The site on this Chromatiaceae hydrogenase maturation protease posed a problem of mixed chemistry. Its largely helical surface carried exposed leucines alongside charged and polar side chains, so a binder had to cover greasy patches without burying polar groups unpartnered. The binder was a 121-residue nanobody, numbered sequentially here rather than by an antibody scheme. All structures and binding outcomes were computed, and none was measured.

Target: MESELDANDDPGADILLIGLGNLLLGDEGVGVHVLRRLECDYSFEPAITLVDGGTSGLDLLPLFADHRRILMIDAIALDAPPGHIAVFRDADIRSVLNHKLSVHHLGVSDLLALVQLLDYGPTEIVLVGIVPECLELTLDLSSPVTAAIPAVIEQVGSILDTWGVALLESTSQSPTPGLSSSAIRAATQAR

Starting nanobody: QVQLVESGGRLVQTGGSLRLSCAASGDTDSIYVYGWFRQAPGKEREFVAAIFVRYGITYYADSVAGRFTISRDNAKNTVALQMNSLKPEDTAIYYCAALLATGGGFDEKYWGQGTQVTVSS

Here is the predicted structure of the unmutated complex.
């Protein structure tokens, strides 16, 4: 009963990690790019829900309503250099989204307004925002935004840690091929 | 402070139409968005439609898109939900909701008492 690990609740079951933005518009897709990298290269202990939210807006309302803690990753408009990372919580999120870069920010701001009406749903919402450089029609991220991705992932890991979720870099499963992931982990852990 | 009073809920046949109304009173100038929500027996309250006061932008749940229309009458401080092509799964208590802009957005929320809509087969 007194063990911290004796909880009947799985903290991961109520956690949503969502990447937002349009992959076709350069740095506007950074939230989705980061989410995809997290899906491919990392694991979560305990498991959580990862969603590519794209530009879906209010269609995300049922998903938001079903989770107590929500972590969003998106491009944001701030008076700061491209690649700058900022973290916003709860009521502060809408104020930054109202300086919108694109239509999907309006949809998310409206979504958050409607989430506030629910009798239940999230008790904590966090936005990890990245200032874009390029919003042109391209699949590529700009250099400063690409360079920011490791720090974005570190911020995501820090926030998830406060929610009881470990973000772990994935390793090769096969001992037979011989390539060790130790060098990759050593670089990650050398901090 | 605002009060919201819904009206117009009743029994209708499948395929029928019904118009709900929500009258707002009190500090209505601060209302930023109106919403319609519904709650079927044994289910969680779910979003149906919203209208944002500025520019009249509207949003609909997928389950009602193309069948329901939300509209606003500024002169009477009323919001309406026109429901067409009604199905038995639309049976629920329908609630009007409003968010008031205070200092930074949607800090205060208000709900009406609800109005019962029943769609018979």
């Amino acid at each position: 009963m007194e063990s911290e690990l004796d909880a009947n609740d799985d903290p991961g079951a109520d956690i949503l990690l969502i990447g937002l933005g349009n992959l076709l518009l350069g740095d506007e897709g950074v939230g989705v790019h980061v989410l995809r990298r997290l899906e491919c290269d990392y694991s979560f202990e305990p498991a959580i829900t990862l969603v590519d939210g794209g530009t879906s807006g209010l269609d995300l309302l049922p998903l938001f309503a079903d989770h107590r803690r929500i972590l969003m990753i998106d491009a944001i408009a701030l008076d700061a250099p491209p690649g700058h990372i900022a973290v916003f919580r709860d009521a502060d999120i809408r104020s930054v989204l109202n300086h919108k870069l694109s239509v999907h920010h309006l949809g998310v701001s409206d979504l958050l307004a409607l989430v506030q009406l629910l009798d239940y749903g999230p008790t904590e919402i966090v936005l990890v925002g990245i200032v874009p450089e390029c919003l042109e029609l391209t699949l590529d991220l700009s250099s400063p935004v690409t360079a920011a991705i490791p720090a974005v992932i570190e911020q995501v890991g820090s926030i998830l840690d406060t929610w009881g979720v470990a973000l772990l870099e994935s390793t090769s499963q096969s001992p037979t091929p011989g390539l060790s992931s130790s060098a990759i982990r050593a670089a990650t852990q050398a901090r | 402070q605002v009060q919201l009073v819904e009206s117009g809920g009743r029994l209708v046949q499948t395929g029928g139409s019904l118009r709900l109304s929500c009258a707002a009173s009190g500090d209505t100038d601060s209302i930023y968005v109106y919403g319609w929500f519904r709650q079927a027996p044994g289910k969680e309250r779910e979003f149906v439609a919203a209208i944002f006061v500025r520019y009249g932008i509207t949003y609909y749940a997928d389950s009602v898109a193309g069948r329901f229309t939300i509209s606003r009458d500024n002169a009477k401080n009323t919001v309406a939900l026109q429901m067409n092509s009604l199905k038995p799964e639309d049976t629920a208590i329908y609630y009007c909701a409003a968010l008031l802009a205070t200092g930074g957005g949607f800090d205060e929320k208000y709900w009406g008492q609800g109005t019962q809509v029943t769609v018979s087969s």

In the starting model, the nanobody's Phe37, Ala97, Leu99 and Trp111 gathered around the target's Leu117. Its Phe47 covered the target's Leu61 and Leu114, while its Tyr32 and Tyr59 hydrogen-bonded to the target's Arg94 and Asp110, respectively.

## Mutant 1: F52Y

The computed result of F52Y was weaker binding than the start. The binder's Phe52, in CDR2, had rested against the target's Asp110. A hydroxyl might seem a natural partner for that carboxylate, but the mutant gave no reliable pose, and Phe stayed.

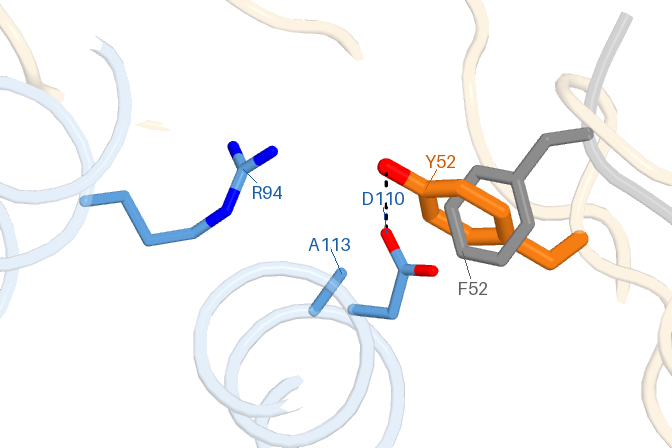
F52Y is shown with target Arg94, Asp110 and Ala113, with the old side chain gray, the new one orange and target residues blue. These views use one predicted model apiece and draw its polar contacts as dashes; some don't hold up in repeat predictions, and the text doesn't count them.

## Mutant 2: F106Y

The F106Y mutant was expected to bind about as well as the start. In CDR3, Phe106 had only grazed the target's Gln116, whereas tyrosine lay against the target's Ala91. Trading one contact for another apparently gained nothing, and the replacement was not kept.

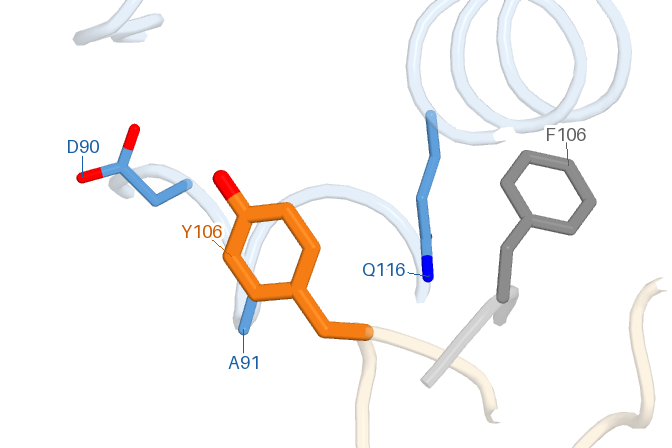
F106Y is shown with target Asp90, Ala91 and Gln116, the old binder superposed on the new pose.

## Mutant 3: A97Q

Changing the binder by A97Q impaired predicted binding. Ala97, at the base of CDR3, had sat against the target's Leu117, and with glutamine no dependable complex emerged. A longer, polar side chain probably fitted poorly in this hydrophobic cluster, so alanine remained.

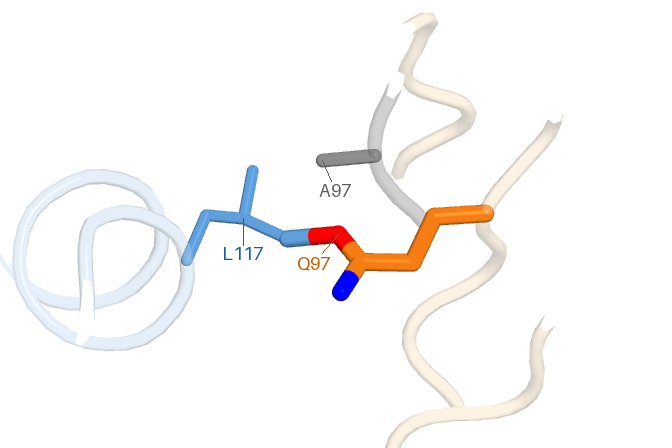
A97Q is shown with target Leu117.

## Mutant 4: G105R

Swapping in G105R made a stronger predicted binder. Gly105 in CDR3 had made no consistent contact, and arginine just brushed the target's Ala91. Elsewhere, the binder's Phe47 left the target's Leu61 and picked up Leu118. So light a touch hardly explained the gain, which may have come from a resettling of the interface. This became the best design so far.

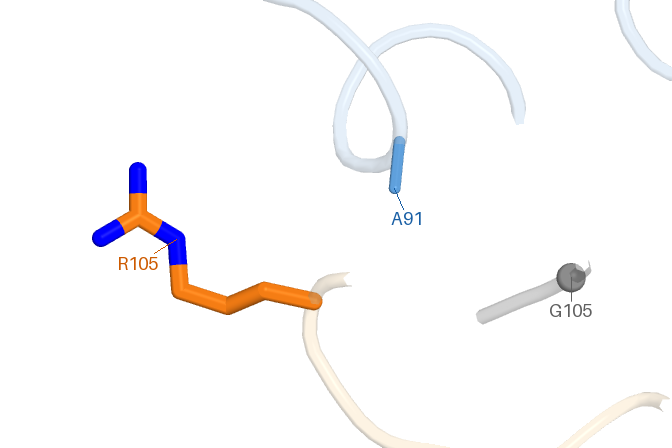
G105R is shown with target Ala91, the old binder superposed on the new pose.

## Mutant 5: L99W

The model suggested that L99W severely hindered recognition relative to the G105R design. Leu99 in CDR3 had nestled against the target's Ala113, Gln116 and Leu117. Tryptophan could not be placed with confidence, perhaps because its indole was too bulky against that helix, and it was dropped.

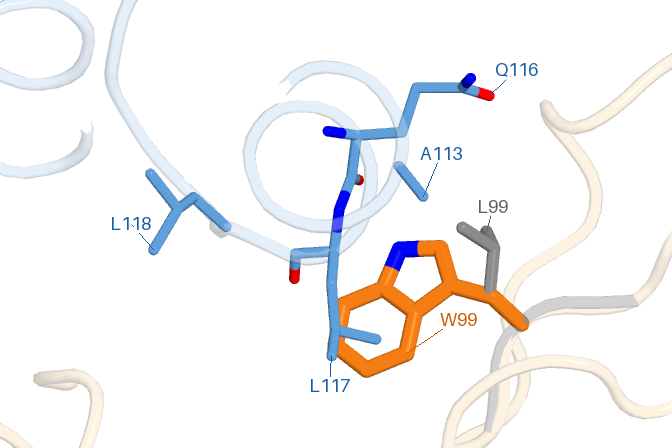
L99W is shown with target Ala113, Gln116, Leu117 and Leu118, the mutant superposed on the earlier pose.

## Mutant 6: Y59L

In the calculations, Y59L seemed to bind far less strongly than the best design so far. The binder's Tyr59, in CDR2, now lay across the target's Leu58, Leu61 and Leu114. Leucine was chemically compatible with that patch, yet yielded no convincing pose. It lacked tyrosine's reach, ring and hydroxyl, any of which might have mattered, and was discarded.

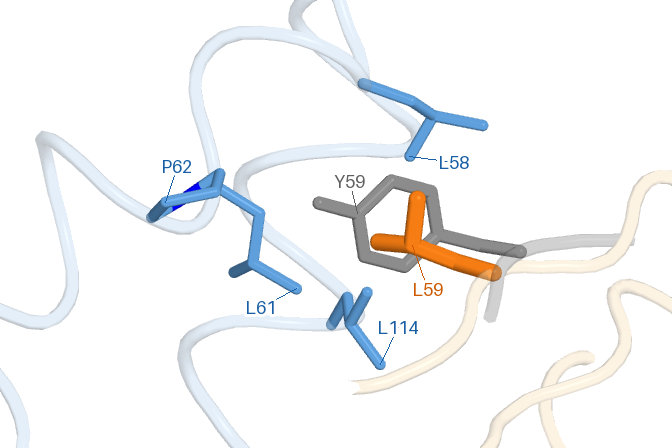
Y59L is shown with target Leu58, Leu61, Pro62 and Leu114.

## Mutant 7: Y59F

For Y59F, computed binding was much weaker. Phenylalanine retained the ring that had covered the target's leucines, but the pose again became uncertain. That implicated the hydroxyl, absent from both replacements. Its starting hydrogen bond to the target's Asp110 was no longer seen in the best design so far, however, so the contacts left its role unexplained. Tyr59 stayed.

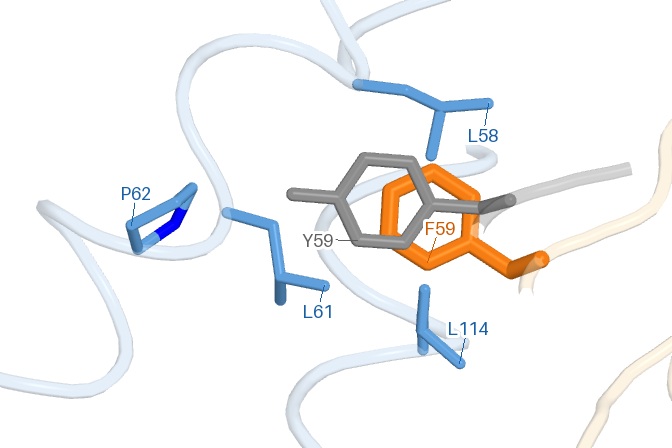
Y59F is shown with target Leu58, Leu61, Pro62 and Leu114.

## Mutant 8: L99F

The L99F mutant was predicted to bind much less avidly than the best design so far. No trustworthy arrangement replaced leucine's fit against the target's Ala113, Gln116 and Leu117. Phenylalanine is smaller than tryptophan and thoroughly hydrophobic, so greasiness alone appeared insufficient. Leucine was retained.

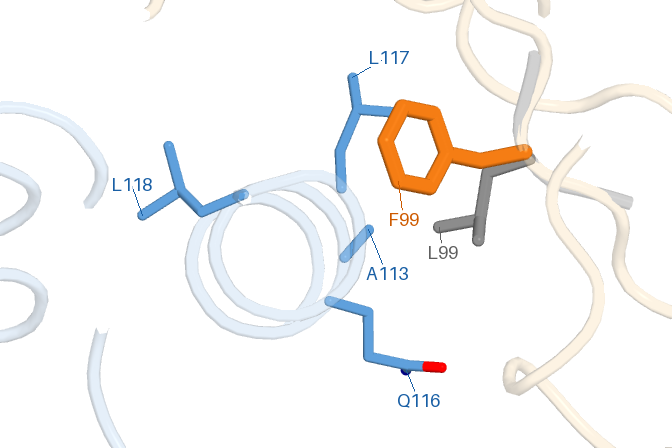
L99F is shown with target Ala113, Gln116, Leu117 and Leu118, the mutant superposed on the earlier pose.

## Mutant 9: L99Y

With L99Y came a large impairment of modelled binding, and this too was set aside. Tyrosine found no settled position on the helix that leucine had touched. The aromatic replacements together suggested that this spot suited a compact, branched side chain better than a rigid ring.

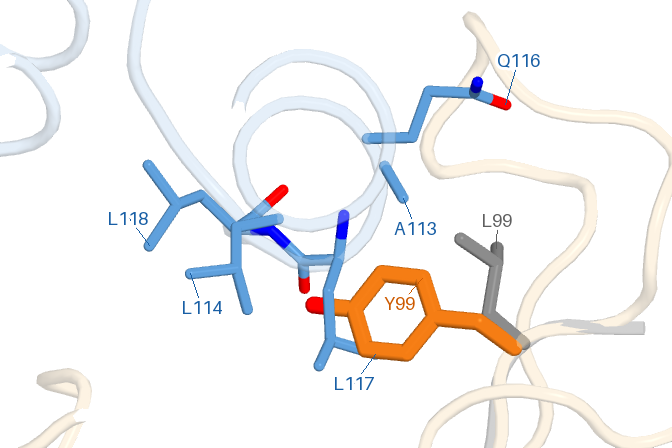
L99Y is shown with target Ala113, Leu114, Gln116, Leu117 and Leu118, the mutant superposed on the earlier pose.

## Mutant 10: F52Y

Introducing F52Y alongside Arg105 left a far weaker predicted binder. Phe52 was now more enclosed, touching the target's Leu58, Asp110, Ala113 and Leu114, and tyrosine again gave no reliable complex. Its hydroxyl may have been crowded or costly to bury, and it was not adopted.

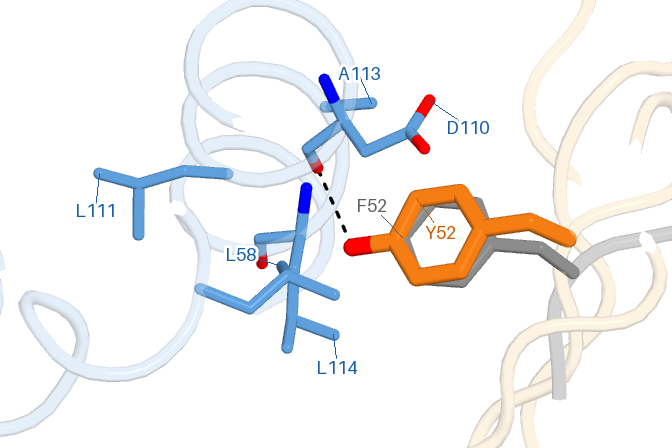
F52Y is shown with target Leu58, Asp110, Leu111, Ala113 and Leu114.

## Mutant 11: G103N

The model indicated that G103N enhanced recognition. Neither glycine nor asparagine at this CDR3 position touched the target consistently. Elsewhere, the binder's Tyr32 gained a hydrogen bond to the target's Asp110, while Phe52 lost contact with the target's Ala113. The benefit was presumably indirect, perhaps through restraint of a glycine-rich loop. The design carrying Asn103 and Arg105 became the best so far.

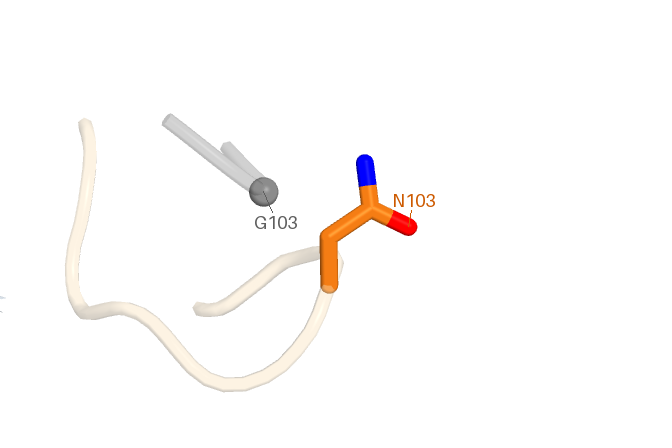
G103N is shown, with no target residue near enough to be drawn.

## Mutant 12: Y32F

The Y32F mutant appeared, by prediction, to bind far less strongly than that design. Tyr32 in CDR1 had leaned on the target's Arg94 and Ala113 while hydrogen-bonding to Asp110. Phenylalanine lacked the donor hydroxyl and gave no credible pose, which suggested that this bond helped anchor the binder. Tyrosine was kept.

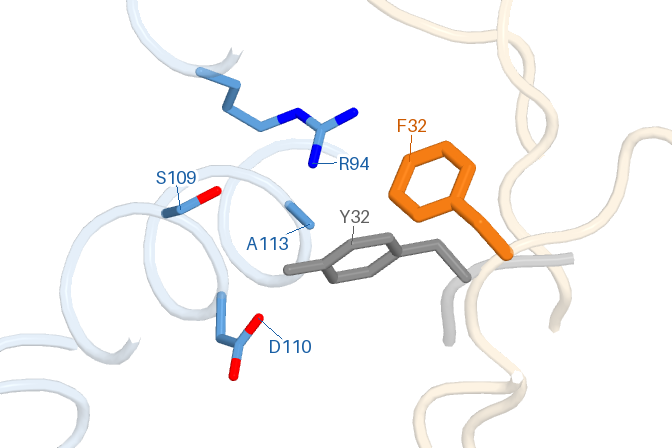
Y32F is shown with target Arg94, Ser109, Asp110 and Ala113.

## Mutant 13: F52W

Binding computed for F52W was much weaker. Phe52 had fitted against the target's Leu58 and Asp110, whereas tryptophan left the docking unresolved and was rejected. Like tyrosine, it added both bulk and a polar group, so either could have been responsible.

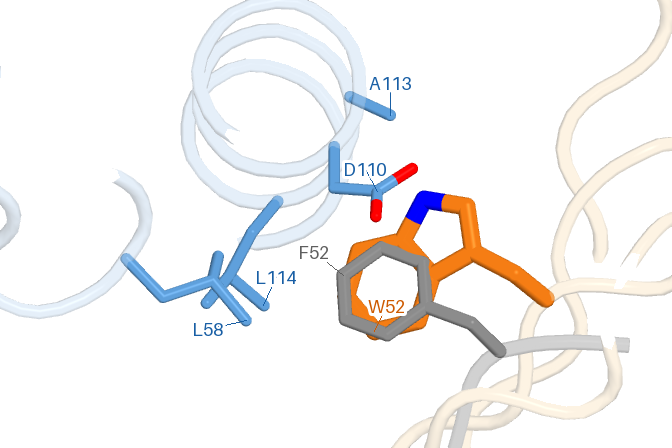
F52W is shown with target Leu58, Asp110, Ala113 and Leu114.

## Mutant 14: G104E

The G104E mutant was expected to bind more avidly than the best design so far. Gly104 in CDR3 had skimmed the target's Ala91, Arg94 and Ser95, and glutamate merely added a glancing contact with Asp92. More happened around it: the binder's Tyr32 gained a hydrogen bond to the target's Ser109, Ala101 settled against the target's Arg94, and Thr102 formed a backbone hydrogen bond to that arginine. Glutamate formed no salt bridge, so it may have helped by organizing the loop. It was carried forward with Asn103 and Arg105.

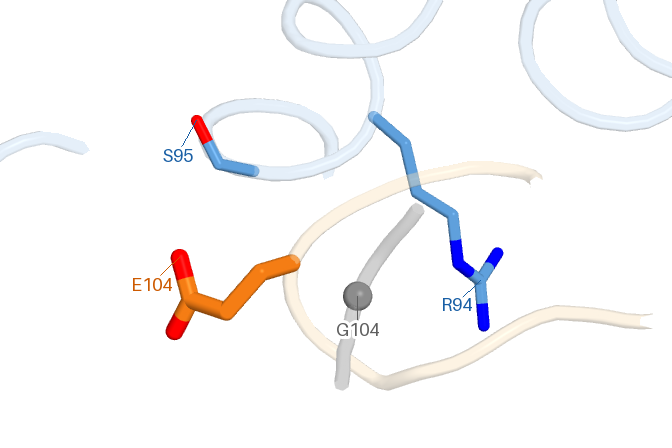
G104E is shown with target Arg94 and Ser95.

## Mutant 15: F52Y

Making F52Y in this background greatly impaired predicted binding. Phe52 had contacted the target's Leu58, Asp110 and Leu114, and tyrosine once more produced no secure pose. The position seemed intolerant of the hydroxyl in each CDR3 context tried, and Phe52 remained.

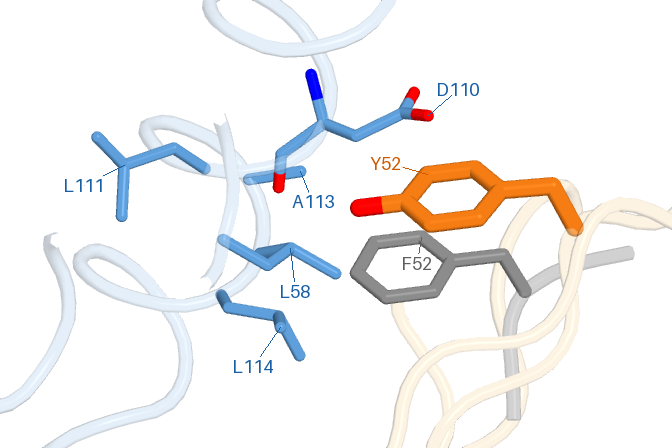
F52Y is shown with target Leu58, Asp110, Leu111, Ala113 and Leu114.

## What the target favored

The best design overall combined G103N, G104E and G105R. It was predicted to bind far better than the start, though its modelled interface was only moderately confident.

Final nanobody: QVQLVESGGRLVQTGGSLRLSCAASGDTDSIYVYGWFRQAPGKEREFVAAIFVRYGITYYADSVAGRFTISRDNAKNTVALQMNSLKPEDTAIYYCAALLATNERFDEKYWGQGTQVTVSS

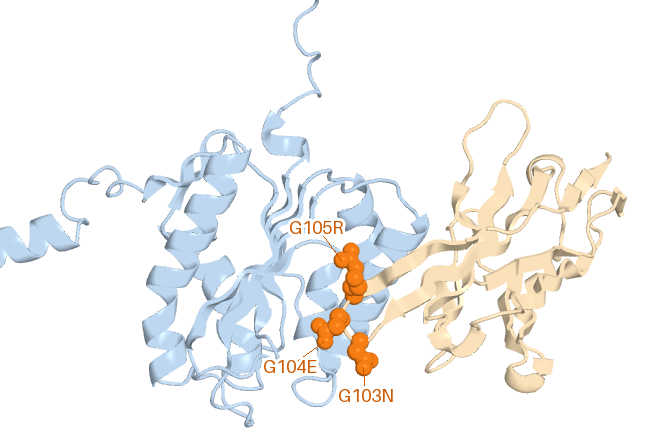
The final complex is shown with the target pale blue, the binder pale orange and side chains differing from the start as orange spheres.

The predictions favored a closely fitted hydrophobic core. The binder's Val33, Phe37 and Phe47 together covered the target's Leu114, Leu117 and Leu118, while Phe52 and Tyr59 extended the cover to Leu58 and Leu61. The binder's Leu99 and Phe106 both met the target's Ala113.

Polar contacts bordered that core. The binder's Tyr32 hydrogen-bonded to the target's Ser109 and Asp110, and its Thr102 and Asp107 made backbone hydrogen bonds to Arg94 and Gln116, respectively. Its Arg105 and Lys109 formed salt bridges with the target's Asp92 and Asp119, the former seen only in the final model.

On the binder, the predictions thus favored tyrosines at 32 and 59, phenylalanine at 52, a small residue at 97, leucine at 99, and polar or charged residues in place of the glycines at 103 to 105. They argued against removing either tyrosine hydroxyl, enlarging Phe52 or Ala97, or putting an aromatic ring at 99.